The target was the RlpA-like protein double-psi beta-barrel domain-containing protein from Agaricomycetes.

Target sequence: MFSTTKLFTLAAAALYASSSLVGVHATQATWYQPNGELGACGAPSQNSDLVVALPASKYDGGDNCWRHIGIHYEGKYVDATVVDMCPGCDDNHIDISEGTFEKLADLGDGIIKITWEYAS

Starting nanobody, numbered sequentially along the chain: QVQLQESGGGLVQAGGSLRLSCAASGYTPGVLNWGWYRQAPGKEREFVAAINRVGNTGYADSVKGRFTISRDNAKNTVYLQMNSLKPEDTAVYYCAALGFDEKVVYTYWGQGTQVTVSS

This is the structural model for those sequences.
């Protein structure tokens, strides 16, 4: 449960000041297992691949398939490829592979607060 | 009725090149993504390459740096340029058109074209 709304607001403002504010998304990330199955962009992914599933609104009918996003968490960074759509995600939620999540946090953390932007 | 027709397959020596084409007929533009897939005898169909409506691309690791997918929207056609071909690339190659409606992804498949790479 989120208990530090003011702290997140201050962190988001600092990120906006330091990283240019256009196109930066403050959102939560959960993790999932692609398990070699085809995603909504038409390709299979393995759990260790650096990939992301976007909410339907950001999947945007496939227009953002194969774009790269940069994900920031507590001074860590990972580049991940858009390969799928997350039907259960609201607009402020991305679902990232185990491999992507492990670059940022322990899987046991479950949900983390991140920022991300398109890198390509 | 939507039909996808591949062409450009054939026999080629290892190290050679081939260009596959896939043309759509009976369909107005609305196809969101294109993909190439291949199936070798006794194996499951596997992903090769995909291109989205705006030109971003994805590739299987086994073909990165050797194959290039491209599209010509005016001709309703997708291409696969295959360079540095290996015997392991021998397969029937299928194109597919992937659409999206409301949270459902659907796929139209072509008939396939044989590519055979000899040493």
């Amino acid at each position: 449960m989120f208990s530090t709304t003011k702290l997140f607001t201050l962190a988001a403002a600092a990120l906006y000041a330091s990283s240019s504010l256009v196109g930066v998304h403050a959102t939560q990330a959960t993790w999932y297992q692609p398990n070699g199955e085809l995603g909504a962009c038409g390709a299979p992914s393995q759990n260790s691949d650096l990939v992301v599933a976007l909410p339907a609104s950001k999947y945007d009918g496939g227009d953002n398939c194969w774009r790269h996003i940069g994900i920031h968490y507590e001074g860590k960074y990972v580049d991940a490829t858009v390969v799928d759509m997350c039907p259960g995600c609201d607009d402020n939620h991305i679902d990232i592979s185990e491999g992507t999540f492990e670059k940022l946090a322990d899987l046991g953390d479950g949900i983390i607060k991140i920022t991300w932007e398109y890198a390509s | 009725q939507v039909q996808l027709q591949e062409s450009g397959g054939g026999l080629v020596q290892a190290g050679g090149s081939l260009r596959l084409s896939c043309a759509a007929s009976g369909y107005t533009p609305g196809v969101l993504n294109w993909g190439w897939y291949r199936q070798a005898p006794g194996k499951e169909r596997e992903f090769v390459a995909a291109i989205n409506r705006v030109g971003n691309t994805g590739y299987a690791d086994s073909v990165k740096g050797r194959f290039t997918i491209s599209r010509d929207n005016a001709k309703n056609t997708v291409y696969l340029q295959m360079n540095s071909l290996k015997p392991e690339d021998t397969a029937v190659y299928y194109c597919a058109a992937l659409g999206f409606d409301e949270k459902v992804v659907y796929t139209y498949w072509g008939q396939g074209t044989q590519v055979t790479v000899s040493s």

All structures and binding effects here were computed rather than measured, and may be mistaken.

The first step swapped in L32N, and the nanobody ended up a stronger predicted binder. In CDR1, Leu32 had rested against the target's loop residue Gly61. Asn32 kept that contact and added a hydrogen bond to the glycine's backbone, while the binder's Asn33 came against the target's Cys65. Glycine leaves its backbone accessible, which probably suited an amide better than a hydrocarbon. L32N entered the working design.

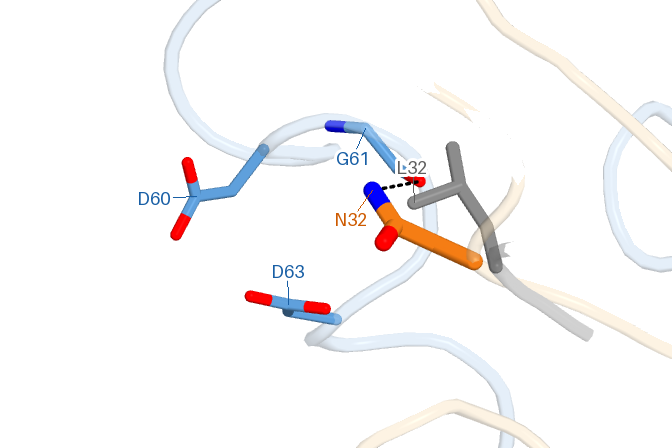
L32N is shown with the old side chain in gray, the new one in orange and the target's Asp60, Gly61 and Asp63 in blue. Throughout, dashed lines are the polar contacts of just the one model drawn; only those that persist from model to model count as bonds in the text.

Per the model, the next mutation, G58A, lowered affinity. In CDR2, Gly58 had only grazed the target's Trp66. Ala58 packed against that ring, but the binder's framework residue Phe47 lost its own contact with it, possibly a poor exchange in this background. Gly58 stayed.

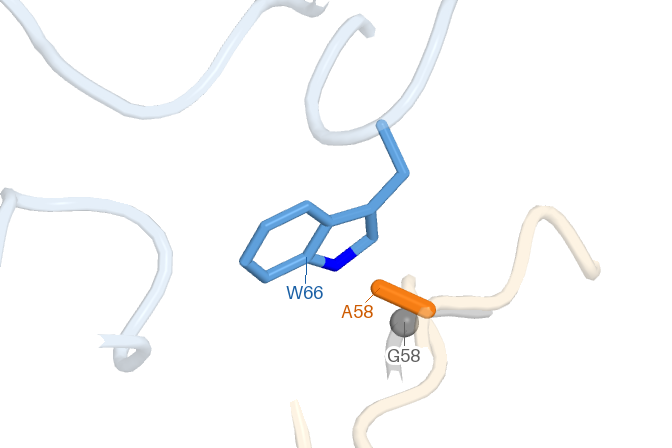
G58A is shown beside the target's Trp66.

Introducing N33I into the working design raised its predicted affinity greatly. Asn33 in CDR1 had touched the target's Cys65, whereas Ile33 lay against Cys41 and Gly62. Elsewhere in the binder, Asn52 gained packing on the target's Trp66, Phe47 lost it, and Asn32 stopped packing on the target's Gly61. A branched hydrophobic side chain probably filled this cysteine-lined patch better than a polar one. N33I was carried forward.

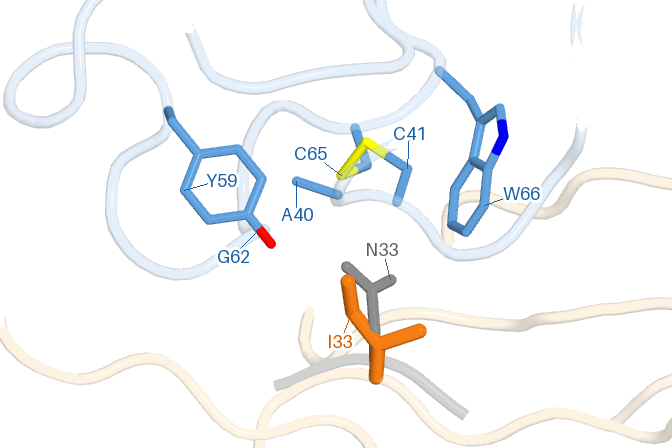
N33I is shown among the target's Cys41, Gly62, Cys65 and Trp66.

Evaluation of N52Y placed it far below the working design in predicted binding. Asn52 in CDR2 had hydrogen bonded to the target backbone at Gly62 and Asp63. Tyr52 bonded instead to the target's Trp66 and Cys41 backbone and lay against Cys65 and Trp66, while the binder's Ala50 lost touch with that tryptophan. The new contacts apparently could not replace a short amide fitted to the loop, and Asn52 was retained.

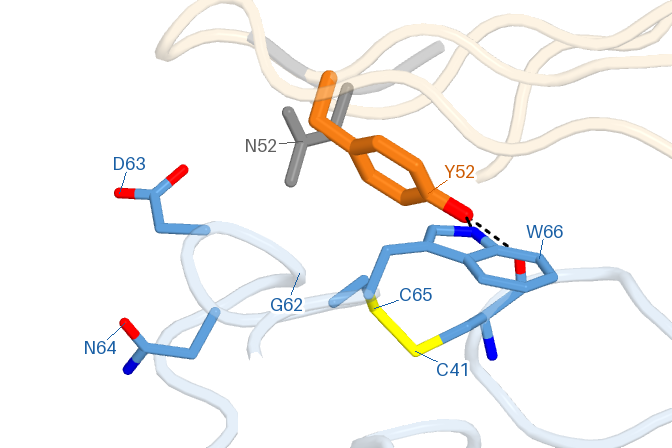
N52Y is shown with the target's Cys41, Gly62, Asp63, Cys65 and Trp66.

The next step tested I51F, and the result was a looser predicted binder than the working design. This CDR2 position scarcely reached the target's Trp66 with either side chain, and the only gain was packing between the binder's Arg53 and the target's Asp63. The contacts did not explain the decline. I51F was dropped.

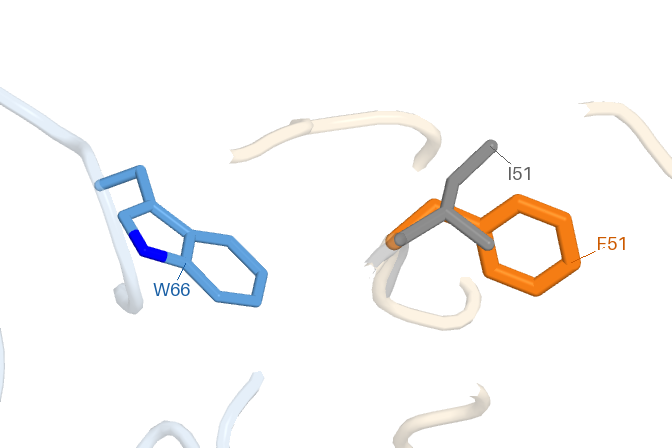
I51F is shown with the target's Trp66.

I33V was expected to weaken binding sharply. Where Ile33 had packed against the target's Cys41 and Gly62, Val33 merely brushed these and nearby residues, and renewed packing of the binder's Asn32 on the target's Gly61 did not compensate. Valine is also branched and hydrophobic but one carbon smaller, which suggested that reach mattered as well as chemistry. Ile33 stayed.

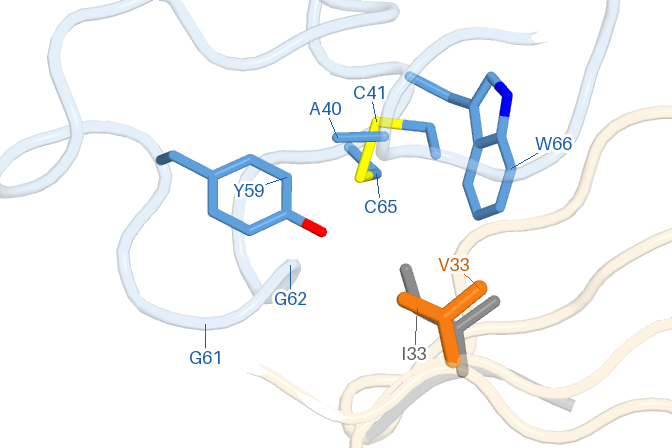
I33V is shown among the target's Cys41, Tyr59, Gly62, Cys65 and Trp66.

With N56D and F100Y swapped in together, the nanobody ended up a much weaker predicted binder. In CDR2, Asp56 still touched the target's Trp66 but lacked the hydrogen bond from Asn56 to the target's Cys65 backbone. In CDR3, Tyr100 kept the phenylalanine's contacts with the target's Tyr59 and Gly61 but lost Met85. The binder's Asn52 also lost its hold on the target's Gly62 and Trp66. Aspartate cannot donate a hydrogen bond as asparagine does, and a hydroxyl may be unwelcome beside methionine, but neither mutation was tested alone. Both were discarded.

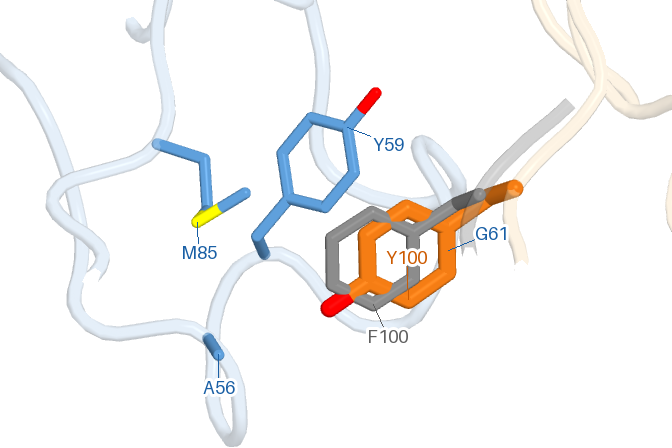
F100Y is shown with the target's Ala56, Tyr59, Gly61 and Met85.

According to the model, R53Y with V105I lowered affinity. Arg53 in CDR2 had formed a salt bridge with the target's Asp63, while Tyr53 found no lasting partner. In CDR3, Ile105 kept the valine's contact with the target's Ala40 and added Tyr59. The binder's Asn32 engaged more of the target's Gly61 to Asp63 stretch, as Ile33 slipped away from it. The missing charge pair was a plausible cause, though this step alone could not separate the mutations. Neither was kept.

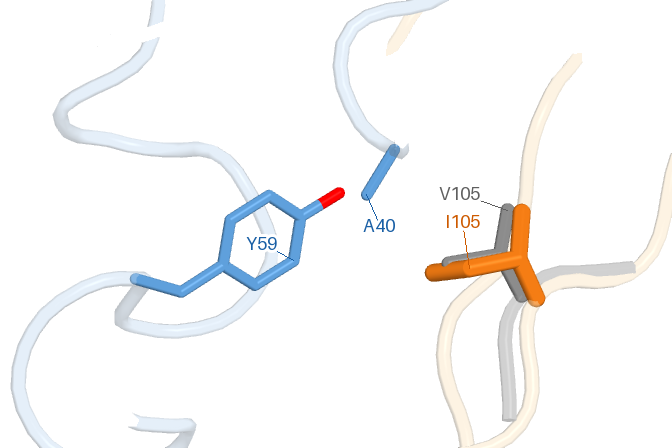
V105I is shown with the target's Ala40 and Tyr59.

Introducing G58V left predicted affinity about where it was. Val58 lay against the target's Trp66, which glycine had hardly reached, and the binder's framework Tyr37 picked up the target's Leu38. The extra contact brought no evident benefit, so the working design was unchanged.

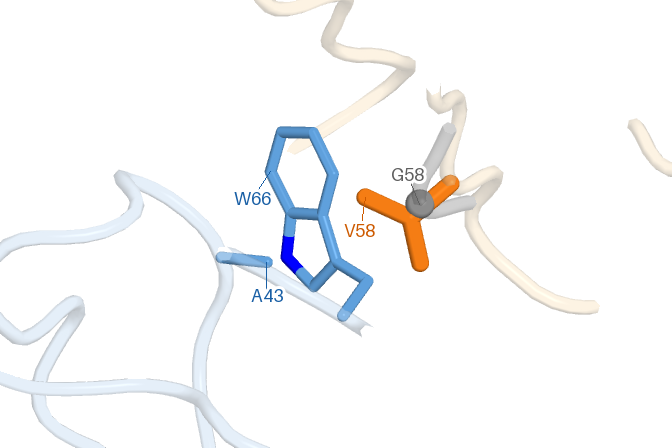
G58V is shown with the target's Ala43 and Trp66.

Assessed alone, R53Y fell below the working design in predicted binding. The salt bridge to the target's Asp63 again vanished, with no stable tyrosine contact in its place. The binder's Asn32 gained a hydrogen bond to that aspartate, and Ile33 lost the target's Gly62. R53Y was thus sufficient for a decline, probably because the acidic loop favored a positive partner. Arg53 stayed.

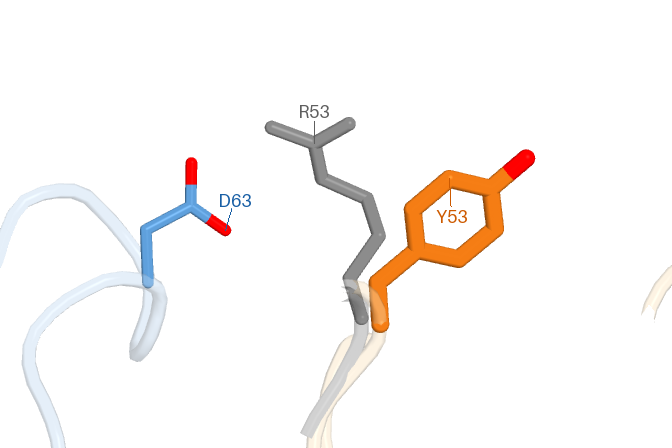
R53Y is shown with the target's Asp63.

Next came V54K with V105I, and the resulting binder was modelled as about as tight as the working design. Lys54 in CDR2 lay against the target's Asp63 as valine had, without forming a salt bridge, and the binder's Arg53 added packing there. Ile105 again reached the target's Tyr59 as well as Ala40. Unless their effects cancelled, neither the extra charge nor the extra carbon mattered much. Neither was adopted.

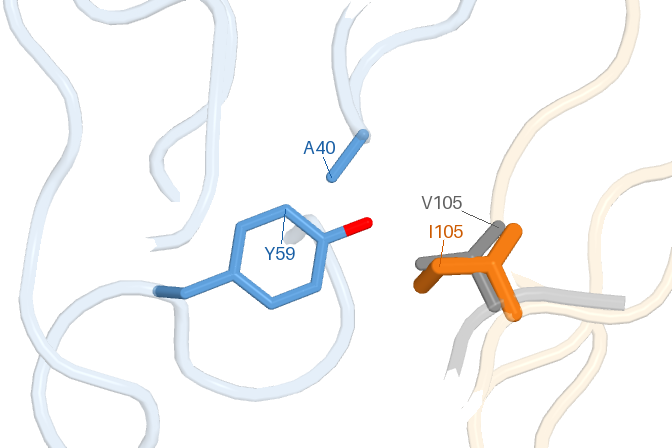
V105I is shown beside Ala40 and Tyr59 of the target.

A50R together with K103W was expected to weaken binding severely. Ala50 in CDR2 had sat against the target's Trp66, and Lys103 in CDR3 had touched the target's Ala56 and Pro87, hydrogen bonding to the proline's backbone. The variant could not be placed reliably on the target, so its contacts were unknown. Arginine may have been too large for the alanine's space, but the tryptophan could also have contributed. Both were dropped.

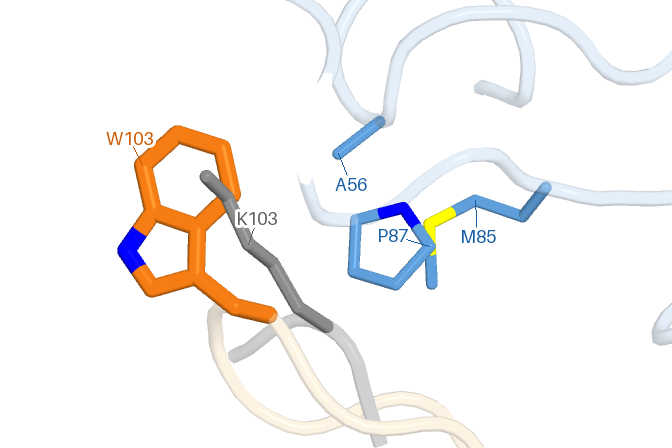
K103W is shown with the target's Ala56, Met85 and Pro87.

Swapping in R53Y and K103G gave a weaker predicted binder. Tyr53 once more forfeited the salt bridge to the target's Asp63, while Gly103 gave up the target's Ala56 and Pro87 and only skimmed Met85. The decline resembled that of R53Y alone, suggesting that removing the lysine added little harm. The working design stood.

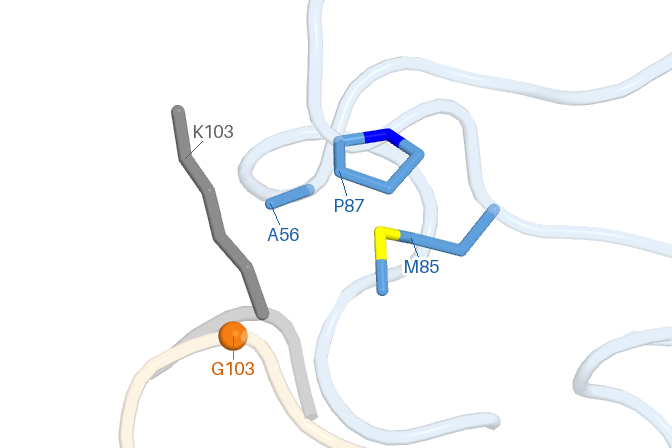
K103G is shown with the target's Ala56, Met85 and Pro87.

Per the model, K103R did not appreciably alter affinity. Arg103 preserved the charge and the hydrogen bond to the target's Pro87 backbone, but lost the lysine's packing on the target's Ala56 and Pro87. That packing therefore seemed to contribute little. Lys103 remained.

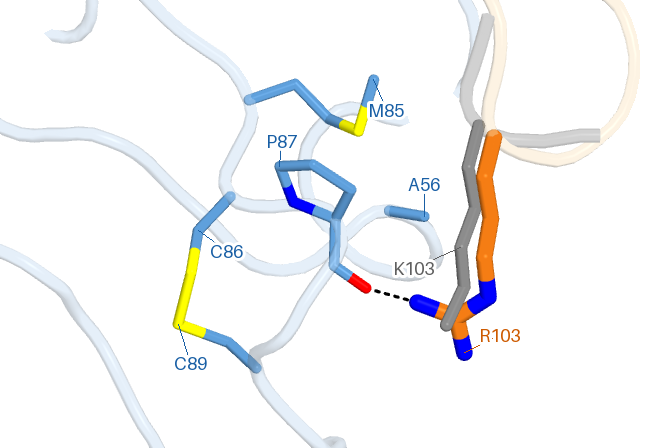
K103R is shown with the target's Ala56, Met85, Cys86, Pro87 and Cys89.

Introducing W34M and G58A together raised predicted affinity. Neither tryptophan nor methionine at CDR1 position 34 made a persistent target contact, while Ala58 packed on the target's Trp66, which glycine had only grazed. The binder's Asn32 gained packing on the target's Gly61 and Gly62 and a hydrogen bond to Asp63, and Ile33 lost the target's Gly62. Position 34 usually faces a nanobody's core, so methionine might have let CDR1 settle differently. However, W34M was never tested alone, and G58A had fared worse only before Ile33 was present, so neither could take the credit. Both joined the working design.

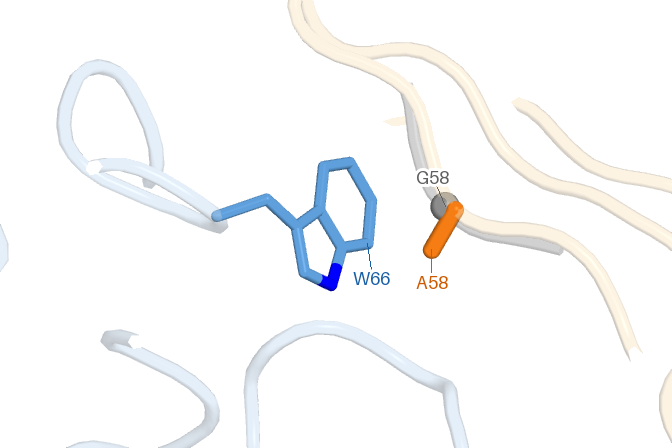
G58A is shown next to Trp66 of the target.

Evaluation of K103G alone placed it about level with the working design in predicted binding. Gly103 lost the packing on the target's Ala56 and Pro87 and the backbone hydrogen bond, leaving a faint contact with the target's Met85. Those interactions appeared dispensable, perhaps because restraining a flexible lysine cost about as much as they returned. The mutation was not adopted.

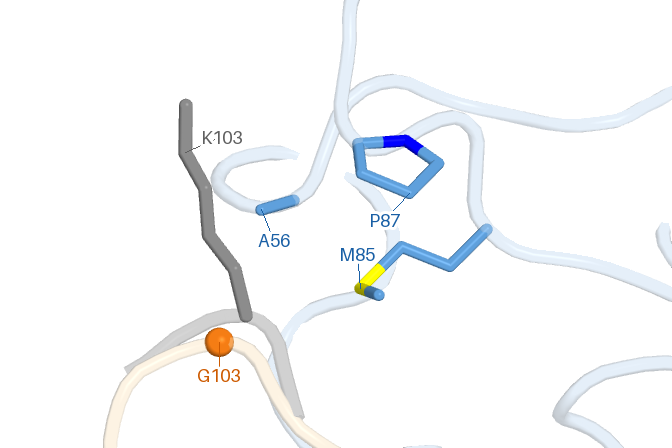
K103G is shown near Ala56, Met85 and Pro87 of the target.

The best design overall carried L32N, N33I, W34M and G58A. It was predicted to bind far better than the starting nanobody, with a confidently modelled interface.

Final sequence: QVQLQESGGGLVQAGGSLRLSCAASGYTPGVNIMGWYRQAPGKEREFVAAINRVGNTAYADSVKGRFTISRDNAKNTVYLQMNSLKPEDTAVYYCAALGFDEKVVYTYWGQGTQVTVSS

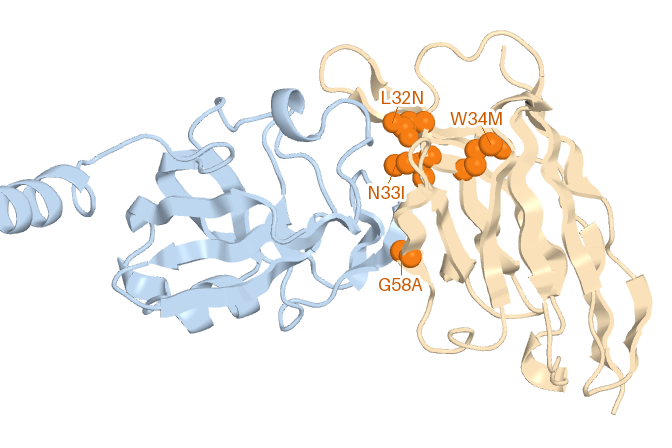
The whole final complex is shown with the target in pale blue, the binder in pale orange and the side chains changed by L32N, N33I, W34M and G58A as orange spheres.

The predictions favored a binder whose CDR1 and CDR2 fitted closely around the target's Gly61 to Trp66 segment and Cys41. On the binder, that meant a hydrophobic side chain with isoleucine's reach at position 33, compact amides at 32 and 52 to hydrogen bond with the target backbone, and a positive arginine at 53 facing the target's Asp63. Evidence for the binder's small Ala50, hydrogen-bonding Asn56 and nonpolar Phe100 came only from paired mutations, and Met34 and Ala58 were favored as a pair. The binder's Tyr37 and Phe47 met the target's Gly42 to Pro44 strand but were never varied, while binder position 103 tolerated both arginine and glycine.

The predictions disfavored shortening the binder's Ile33, placing aromatic rings at 51, 52 or 53, and combining N56D with F100Y or A50R with K103W. Extra contact alone, as with Val58 or Ile105, brought no evident predicted gain.